The target is the galactitol-specific phosphotransferase enzyme IIB component from the Terrabacteria group.

Target sequence: MVSKKVLVCCGTGIATSVQVANKLQRLLKDRGINATMKECKAVEVPAQTAAFKPDAIVSTTVVKSPAEGIKVYRGVAFLTGVGADKLADEIAADLKG

Starting binder: SRIERRVERKLDEIDEADSIEDAAELFLRIYFLIEEALYDSGKSERRDIRRAFRRLLDKLKDYKEKYGNKKFRRMYRYFKQRERERF

Folding the sequences together gives this model.
Amino acid sequence: MVSKKVLVCCGTGIATSVQVANKLQRLLKDRGINATMKECKAVEVPAQTAAFKPDAIVSTTVVKSPAEGIKVYRGVAFLTGVGADKLADEIAADLKG
Amino acid sequence: SRIERRVERKLDEIDEADSIEDAAELFLRIYFLIEEALYDSGKSERRDIRRAFRRLLDKLKDYKEKYGNKKFRRMYRYFKQRERERF
């Protein structure tokens, strides 16, 4: 089991971020990753990246990566279920690499 | 407009998808294309982008009704919410 940190953000709603975070945490656990999740608003991403130092960022909206080496993934898949397993596979592989 | 033509071409590709799952993924990809266009756009482009978004919604509504798939219903609900928030 590998421990990683994931920052989750959505455009306007923190509740949507919690829903995405919960879904993603379960999918990553199934793939051998123990993820510490933190939720924020999209505008908070630069500050939260500096403070929390996530290994990955998952956003339902367009968010520019705030730092080199931190990949941003489009998290709408975790709200809809469309492509959720494929995206979780990708995130897990990237986090393990 | 360029965004409307691009979206129409990609919407037509959905009808040729090999599976319901592939169709659902194509709908999501078109949504991402529209969201990127909105992020990059000025005020004058927003009407064209909204028209493209309505085309996406219309086609997704047809698929939601035809197939009764949970993923289509969830996408439709979410995309409609996003239209109200962005426009």
């Amino acid at each position: 089991m590998v421990s990683k940190k994931v920052l989750v953000c959505c455009g306007t709603g923190i509740a949507t971020s919690v829903q995405v975070a919960n879904k993603l945490q379960r999918l990553l656990k199934d793939r051998g990753i123990n993820a510490t999740m933190k939720e924020c608003k999209a505008v908070e991403v630069p500050a939260q990246t500096a403070a929390f130092k996530p290994d990955a960022i998952v956003s339902t909206t367009v968010v520019k990566s705030p730092a080199e080496g931190i990949k941003v993934y489009r998290g709408v898949a975790f709200l809809t279920g469309v492509g959720a397993d494929k995206l979780a596979d990708e995130i897990a592989a990237d986090l393990k690499g | 407009s360029r965004i409307e033509r691009r979206v129409e071409r990609k919407l037509d590709e959905i009808d040729e998808a090999d599976s319901i799952e592939d169709a659902a993924e194509l709908f999501l990809r078109i949504y991402f294309l529209i969201e990127e266009a909105l992020y990059d756009s000025g005020k004058s482009e927003r009407r064209d982008i909204r028209r493209a978004f309505r085309r996406l919604l219309d086609k997704l509504k047809d698929y939601k009704e035809k197939y009764g798939n949970k993923k289509f219903r969830r996408m439709y609900r979410y995309f409609k919410q996003r239209e109200r928030e962005r426009f």

All structures and binding effects described here are computed, not measured.

## Y39->A

The binder's Y39, in helix 2, rests against the target's V62. What happens with Y39->A? Predicted binding is weaker, and the variant cannot be placed reliably. Alanine is probably too small to cover the valine. The starting design stays.

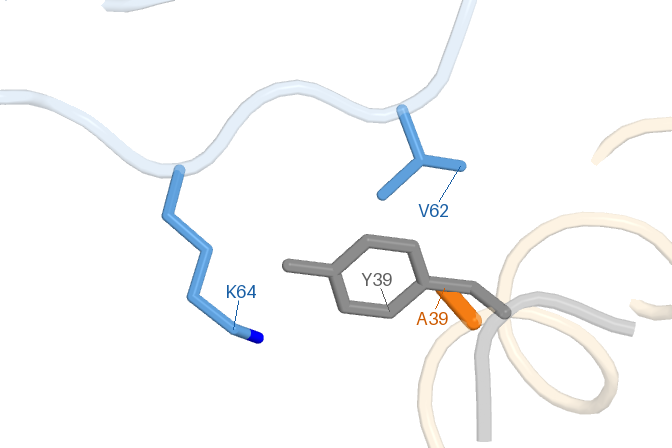
Y39->A near target V62 and K64, with the old side chain gray, the new one orange and target residues blue. Only one of the repeated predictions is pictured each time, with dashes for its possible hydrogen bonds; the description keeps to bonds found in a majority of the models.

## F32->L and K71->G

Binder F32 lies against target R74 and V76, while K71, in helix 4, meets target G81 and V82. How does a variant with F32->L and K71->G fare? Predicted binding is much weaker, with no dependable binding position. Glycine removes a side chain and tends to loosen helices, but this variant cannot separate the edits.

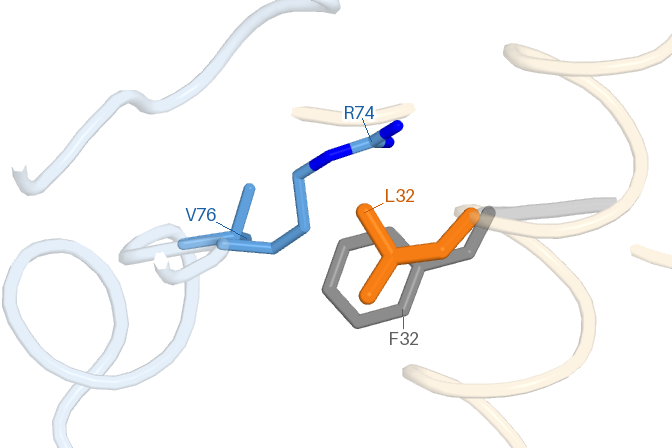
F32->L near target R74 and V76.

## M75->L

Binder M75, in helix 4, touches target T80 and V82. What does M75->L do? It is predicted to stabilize the complex. Leucine keeps both partners, while binder E25 gains target G83 and binder K71 loses target G81. A less flexible hydrophobic side chain may fit this patch better. The edit is carried forward.

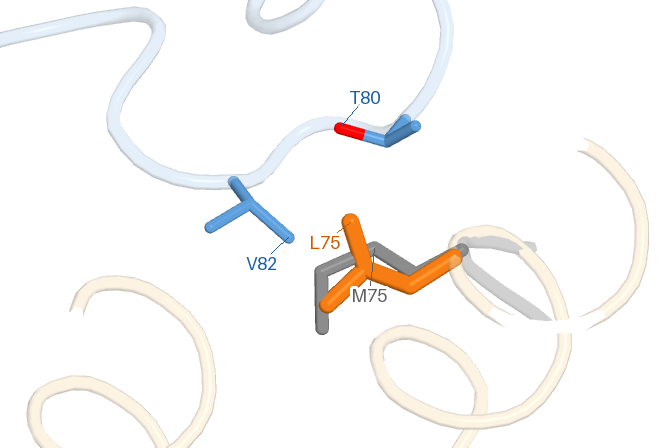
M75->L near target T80 and V82.

## R50->Q

Binder R50, in helix 3, has no lasting contact with the target. Does R50->Q matter? Predicted binding is about the same. Glutamine also stays clear of the target, which probably explains the indifference. R50 stays.

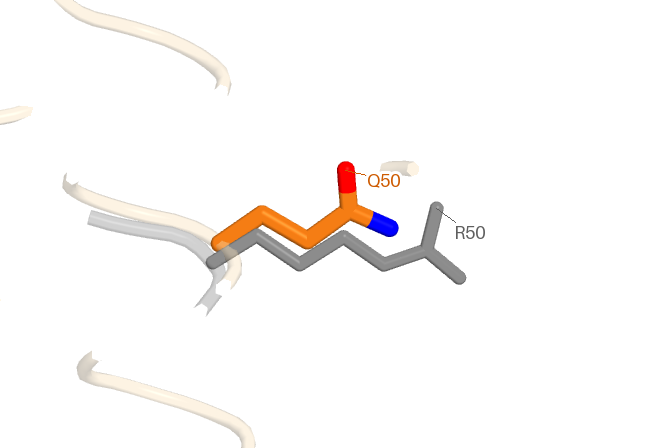
R50->Q, with no target residue close enough to draw.

## E85->R

Binder E85, in helix 4, only grazes target T12. What comes of reversing its charge with E85->R? The edit is expected to help, and it joins the best design so far. Arginine finds no regular partner, though binder E35 now reaches target V62. The contacts offer no clear explanation.

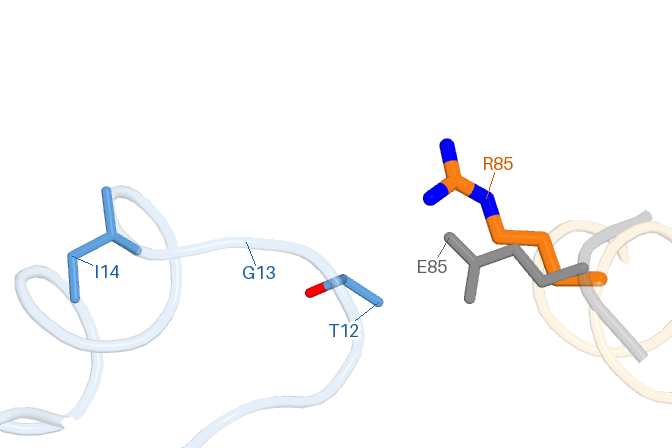
E85->R near target T12, G13 and I14.

## E35->Y

Binder E35, in helix 2, touches target V62 and forms a salt bridge with target R74. How does E35->Y compare? The predicted effect is strongly negative, and the variant's placement is uncertain. Tyrosine cannot supply the negative charge, and its ring may crowd the site. E35 stays.

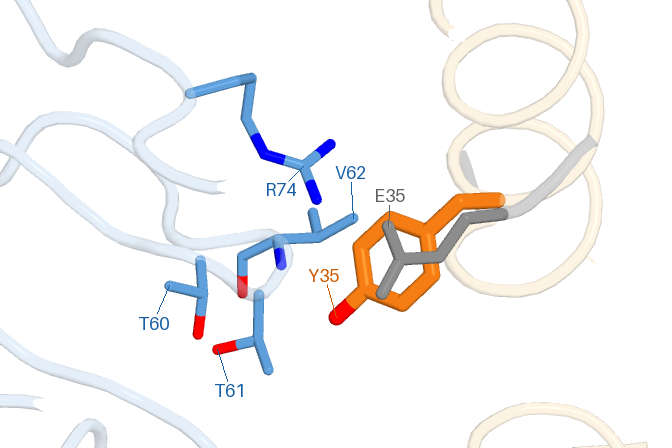
E35->Y, overlaid on the earlier design's pose, near target T60, T61, V62 and R74.

## F32->Y and E35->L

Binder F32 contacts target R74 and V76, and E35 pairs with that same arginine. What follows from F32->Y with E35->L? The pair is predicted to destabilize the complex greatly, leaving no trustworthy arrangement. Losing the acid is again a plausible cause, although the added hydroxyl could also contribute.

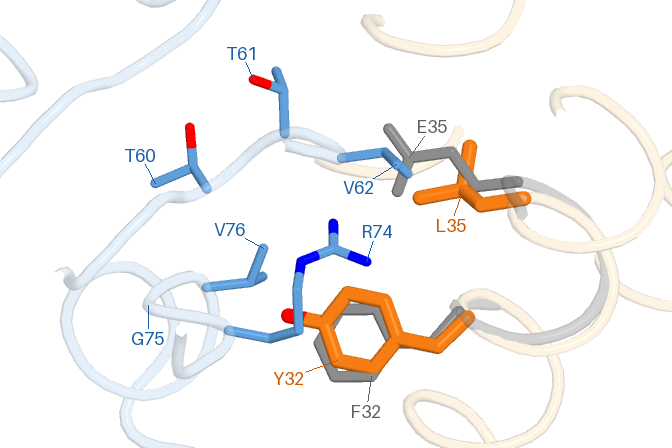
F32->Y and E35->L, overlaid on the earlier design's pose, near target T60, T61, V62, R74, G75 and V76.

## E36->Q

In the best design so far, binder E36 only brushes target V62 and R74. What does E36->Q change? It is predicted to be harmless, but brings no gain and is not kept. Glutamine still skims V62. This charge seems dispensable, perhaps because binder E35 already pairs with the arginine.

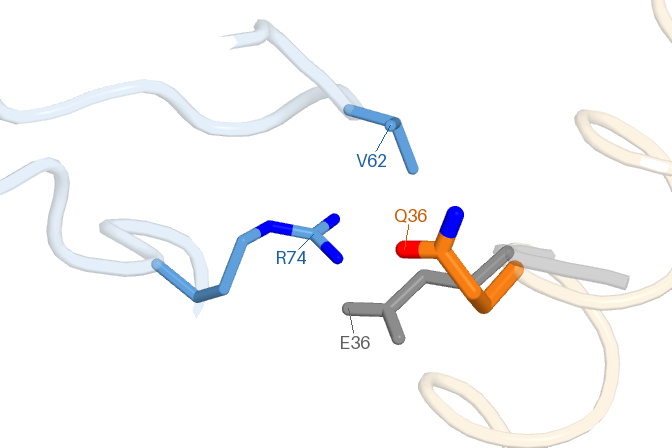
E36->Q near target V62 and R74.

## E25->K and Y39->F

Binder E25 touches target V82 and G83 and forms a salt bridge with target K86; binder Y39 now covers target V62 and K64. What about E25->K with Y39->F? Together they are expected to hurt badly. Phenylalanine keeps tyrosine's partners and binder R85 gains target T12, but the lysine retains only G83. Replacing a salt bridge with like charges is the likelier culprit, though neither edit is tested alone.

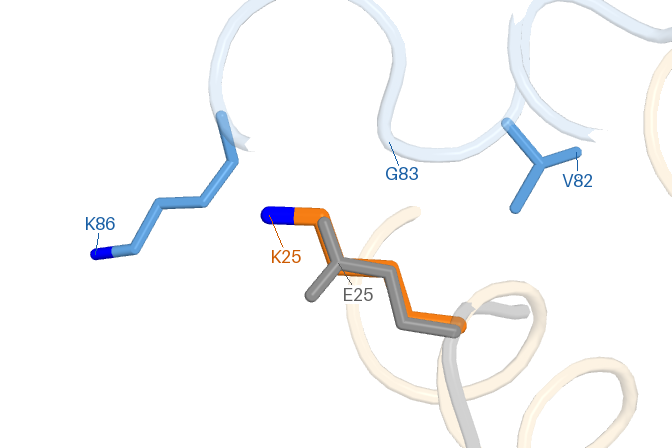
E25->K near target V82, G83 and K86.

## L75->V and Y78->F

Binder L75 meets target T80 and V82, and Y78, also in helix 4, meets target V76 and L79. Where do L75->V and Y78->F lead? Predicted binding is weaker. The valine loses T80 and the phenylalanine loses L79, while binder E25 and L28 lose packing against target K86 and V76, respectively. Binder R82 gains a hydrogen bond to the backbone of target T60, and binder R85 reaches target T12, apparently without making up the loss.

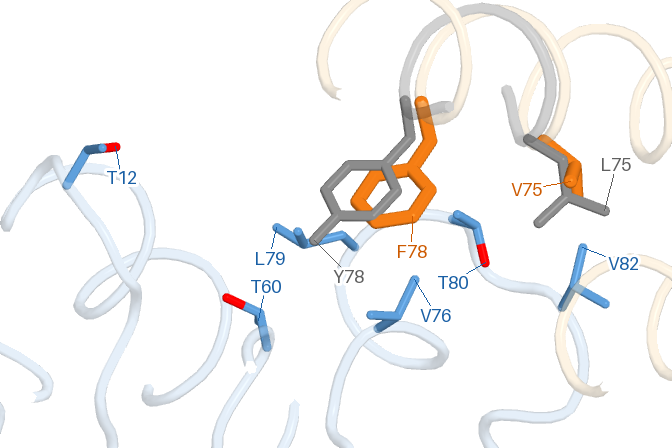
Y78->F and L75->V near target T12, T60, V76, L79, T80 and V82.

## L75->V

With binder L75 still spanning target T80 and V82, what does L75->V do alone? The predicted effect is negative. Valine holds only V82, probably because it lacks the reach of leucine or methionine. This edit could therefore account for the previous result, leaving the role of Y78->F open. L75 stays.

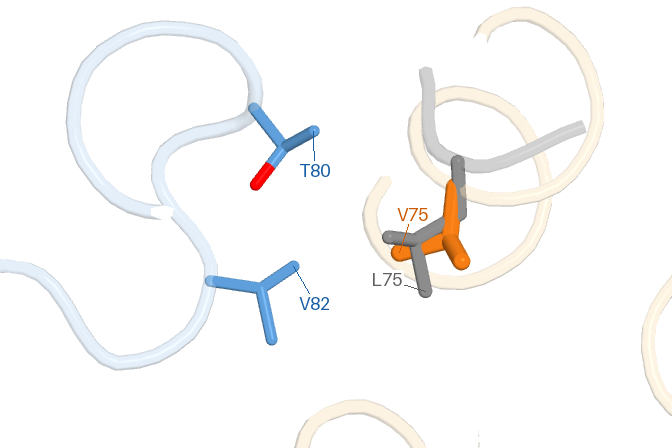
L75->V near target T80 and V82.

## R82->H

Binder R82, in helix 4, lightly touches target T12 and T61. Does R82->H make a difference? Predicted binding hardly changes. Histidine settles against T12, but this peripheral contact seems to add little, and R82 stays.

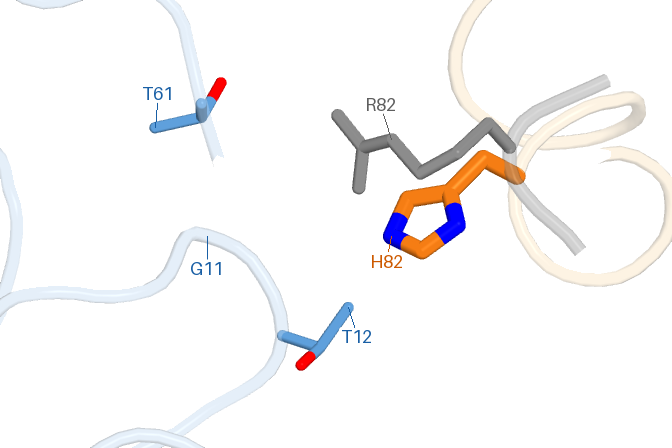
R82->H near target G11, T12 and T61.

## L28->E and E35->M

In helix 2, binder L28 sits against target V76 and V82, while E35 contacts target V62 and R74. How do L28->E and E35->M fare? They are predicted to be very harmful, and no reliable complex emerges. One puts a charge against hydrophobic valines and the other removes a salt bridge, so either could be responsible.

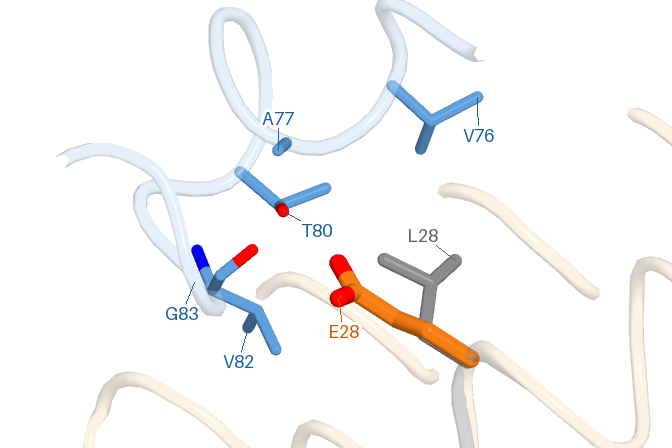
L28->E, overlaid on the earlier design's pose, near target V76, A77, T80, V82 and G83.

## E35->D and Q81->M

Binder E35 has those same partners, target V62 and R74, and Q81, in helix 4, grazes target T12. What happens with E35->D and Q81->M? Predicted binding is stronger, and both edits are carried forward. Aspartate gives up V62 but keeps the salt bridge, binder E36 also pairs with target R74, and methionine has no persistent contact. The shorter acid may let both carboxylates approach the arginine, though the credit cannot be assigned to one edit.

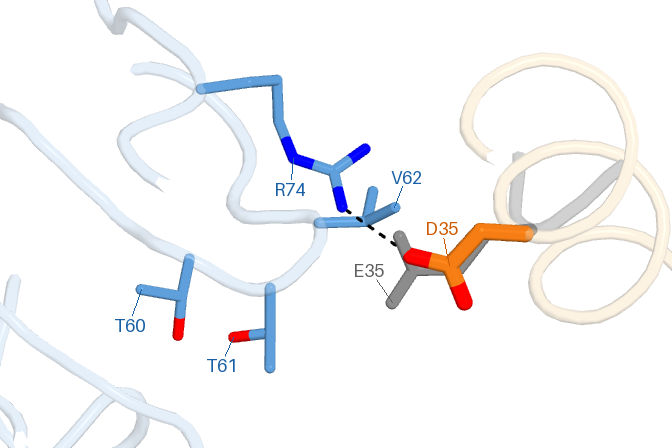
E35->D near target T60, T61, V62 and R74.

## K71->R

Binder K71 now donates a hydrogen bond to the backbone of target G81 and touches target V82. What does K71->R bring? The predicted effect is neutral. Arginine keeps V82 but loses the hydrogen bond, suggesting that the bond is not essential. K71 stays.

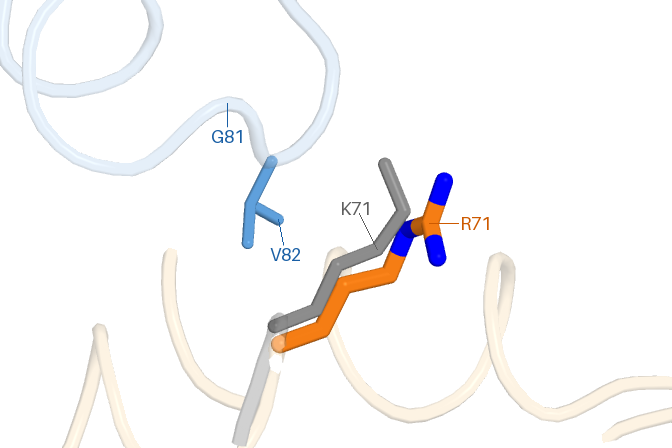
K71->R near target G81 and V82.

## Y31->F

Binder Y31, in helix 2, just skims target R74. What does removing its hydroxyl with Y31->F do? It is expected neither to help nor to hurt. Phenylalanine makes the same faint contact, and binder R82 comes near the like-charged target R74. The hydroxyl appears unimportant, and Y31 stays.

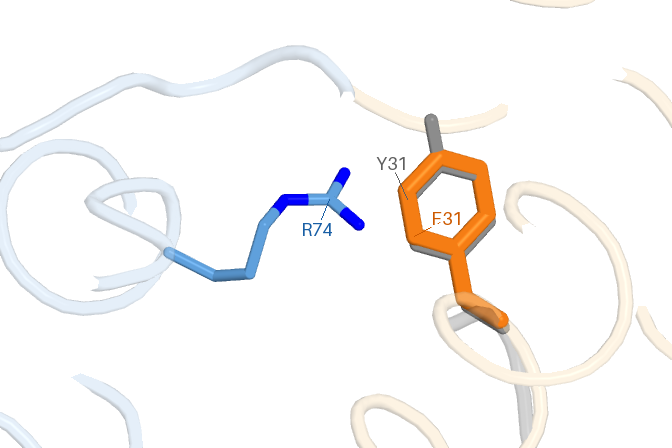
Y31->F near target R74.

## Y39->V

Binder Y39 covers target V62 and K64. What is the effect of Y39->V? Predicted binding is essentially unchanged, so Y39 stays. Valine keeps V62 and lets go of K64, while binder E25 gains a contact with target V82. Set beside the alanine variant, this suggests that some hydrophobic bulk matters here but a ring is optional.

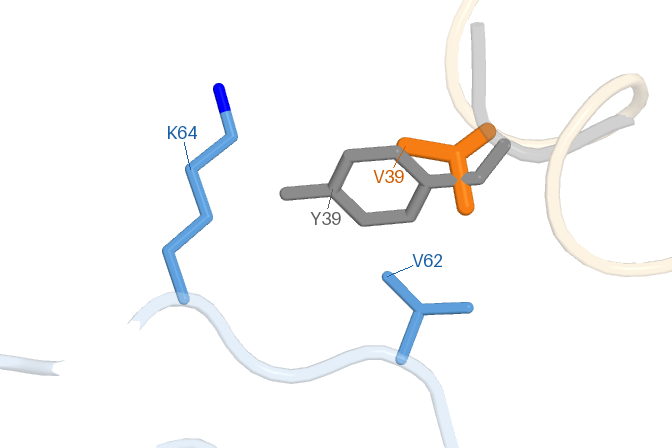
Y39->V near target V62 and K64.

## F32->L

Binder F32, in helix 2, still lies against target R74 and V76. What does F32->L do by itself? It is predicted to stabilize the complex and is carried forward. Leucine keeps only R74, while binder L28 gains target A77, so the smaller side chain may let the helix settle differently. This casts suspicion on K71->G in the earlier pairing, although the binder has changed elsewhere since then.

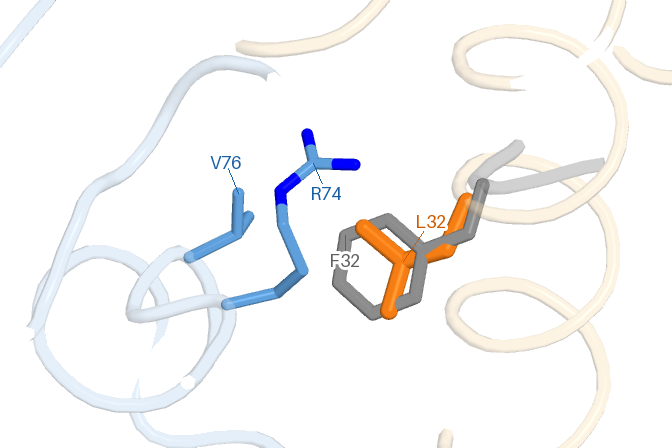
F32->L near target R74 and V76.

## R82->M

Binder R82 now has only a glancing contact with target T61. How does R82->M compare? The edit is predicted to be harmless, with no benefit, and is not kept. Methionine makes no consistent contact. As with histidine, the position seems too peripheral to matter much.

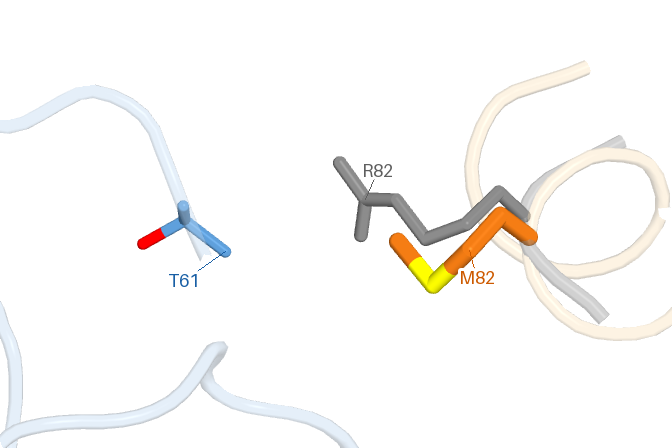
R82->M near target T61.

## What the target wants

The best design overall carries F32->L, E35->D, M75->L, Q81->M and E85->R. Its predicted binding is much stronger than the starting design's, and its interface is modelled with confidence.

Final binder: SRIERRVERKLDEIDEADSIEDAAELFLRIYLLIDEALYDSGKSERRDIRRAFRRLLDKLKDYKEKYGNKKFRRLYRYFKMRERRRF

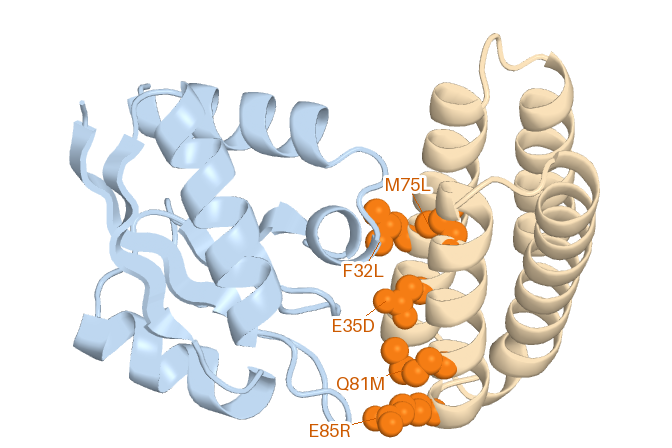
The final complex, with the target pale blue, the binder pale orange and the side chains that differ from the start as orange spheres.

The predictions favor a binder whose helices 2 and 4 cover the target's V76, A77, L79, T80 and V82 with largely hydrophobic side chains. Binder A24, L28, L75 and Y78 provide this cover, joined by the long side chains of binder K71 and R74. Fit appears to count for more than size: leucine is favored over methionine and valine at binder position 75, and over phenylalanine at 32. At binder position 39, tyrosine or valine serves against target V62.

Around this patch, the predictions favor acids facing the target's positive charges: binder D35 against target R74 and, less directly tested, binder E25 against target K86. Binder positions 31, 36, 50 and 82 tolerate the edits tried, while the contacts leave the roles of binder M81 and R85 unexplained.

The predictions argue against an uncharged residue at binder position 35, alanine at 39 and valine at 75. Lysine at 25, glutamate at 28 and glycine at 71 also look best avoided, though each appears only alongside another edit.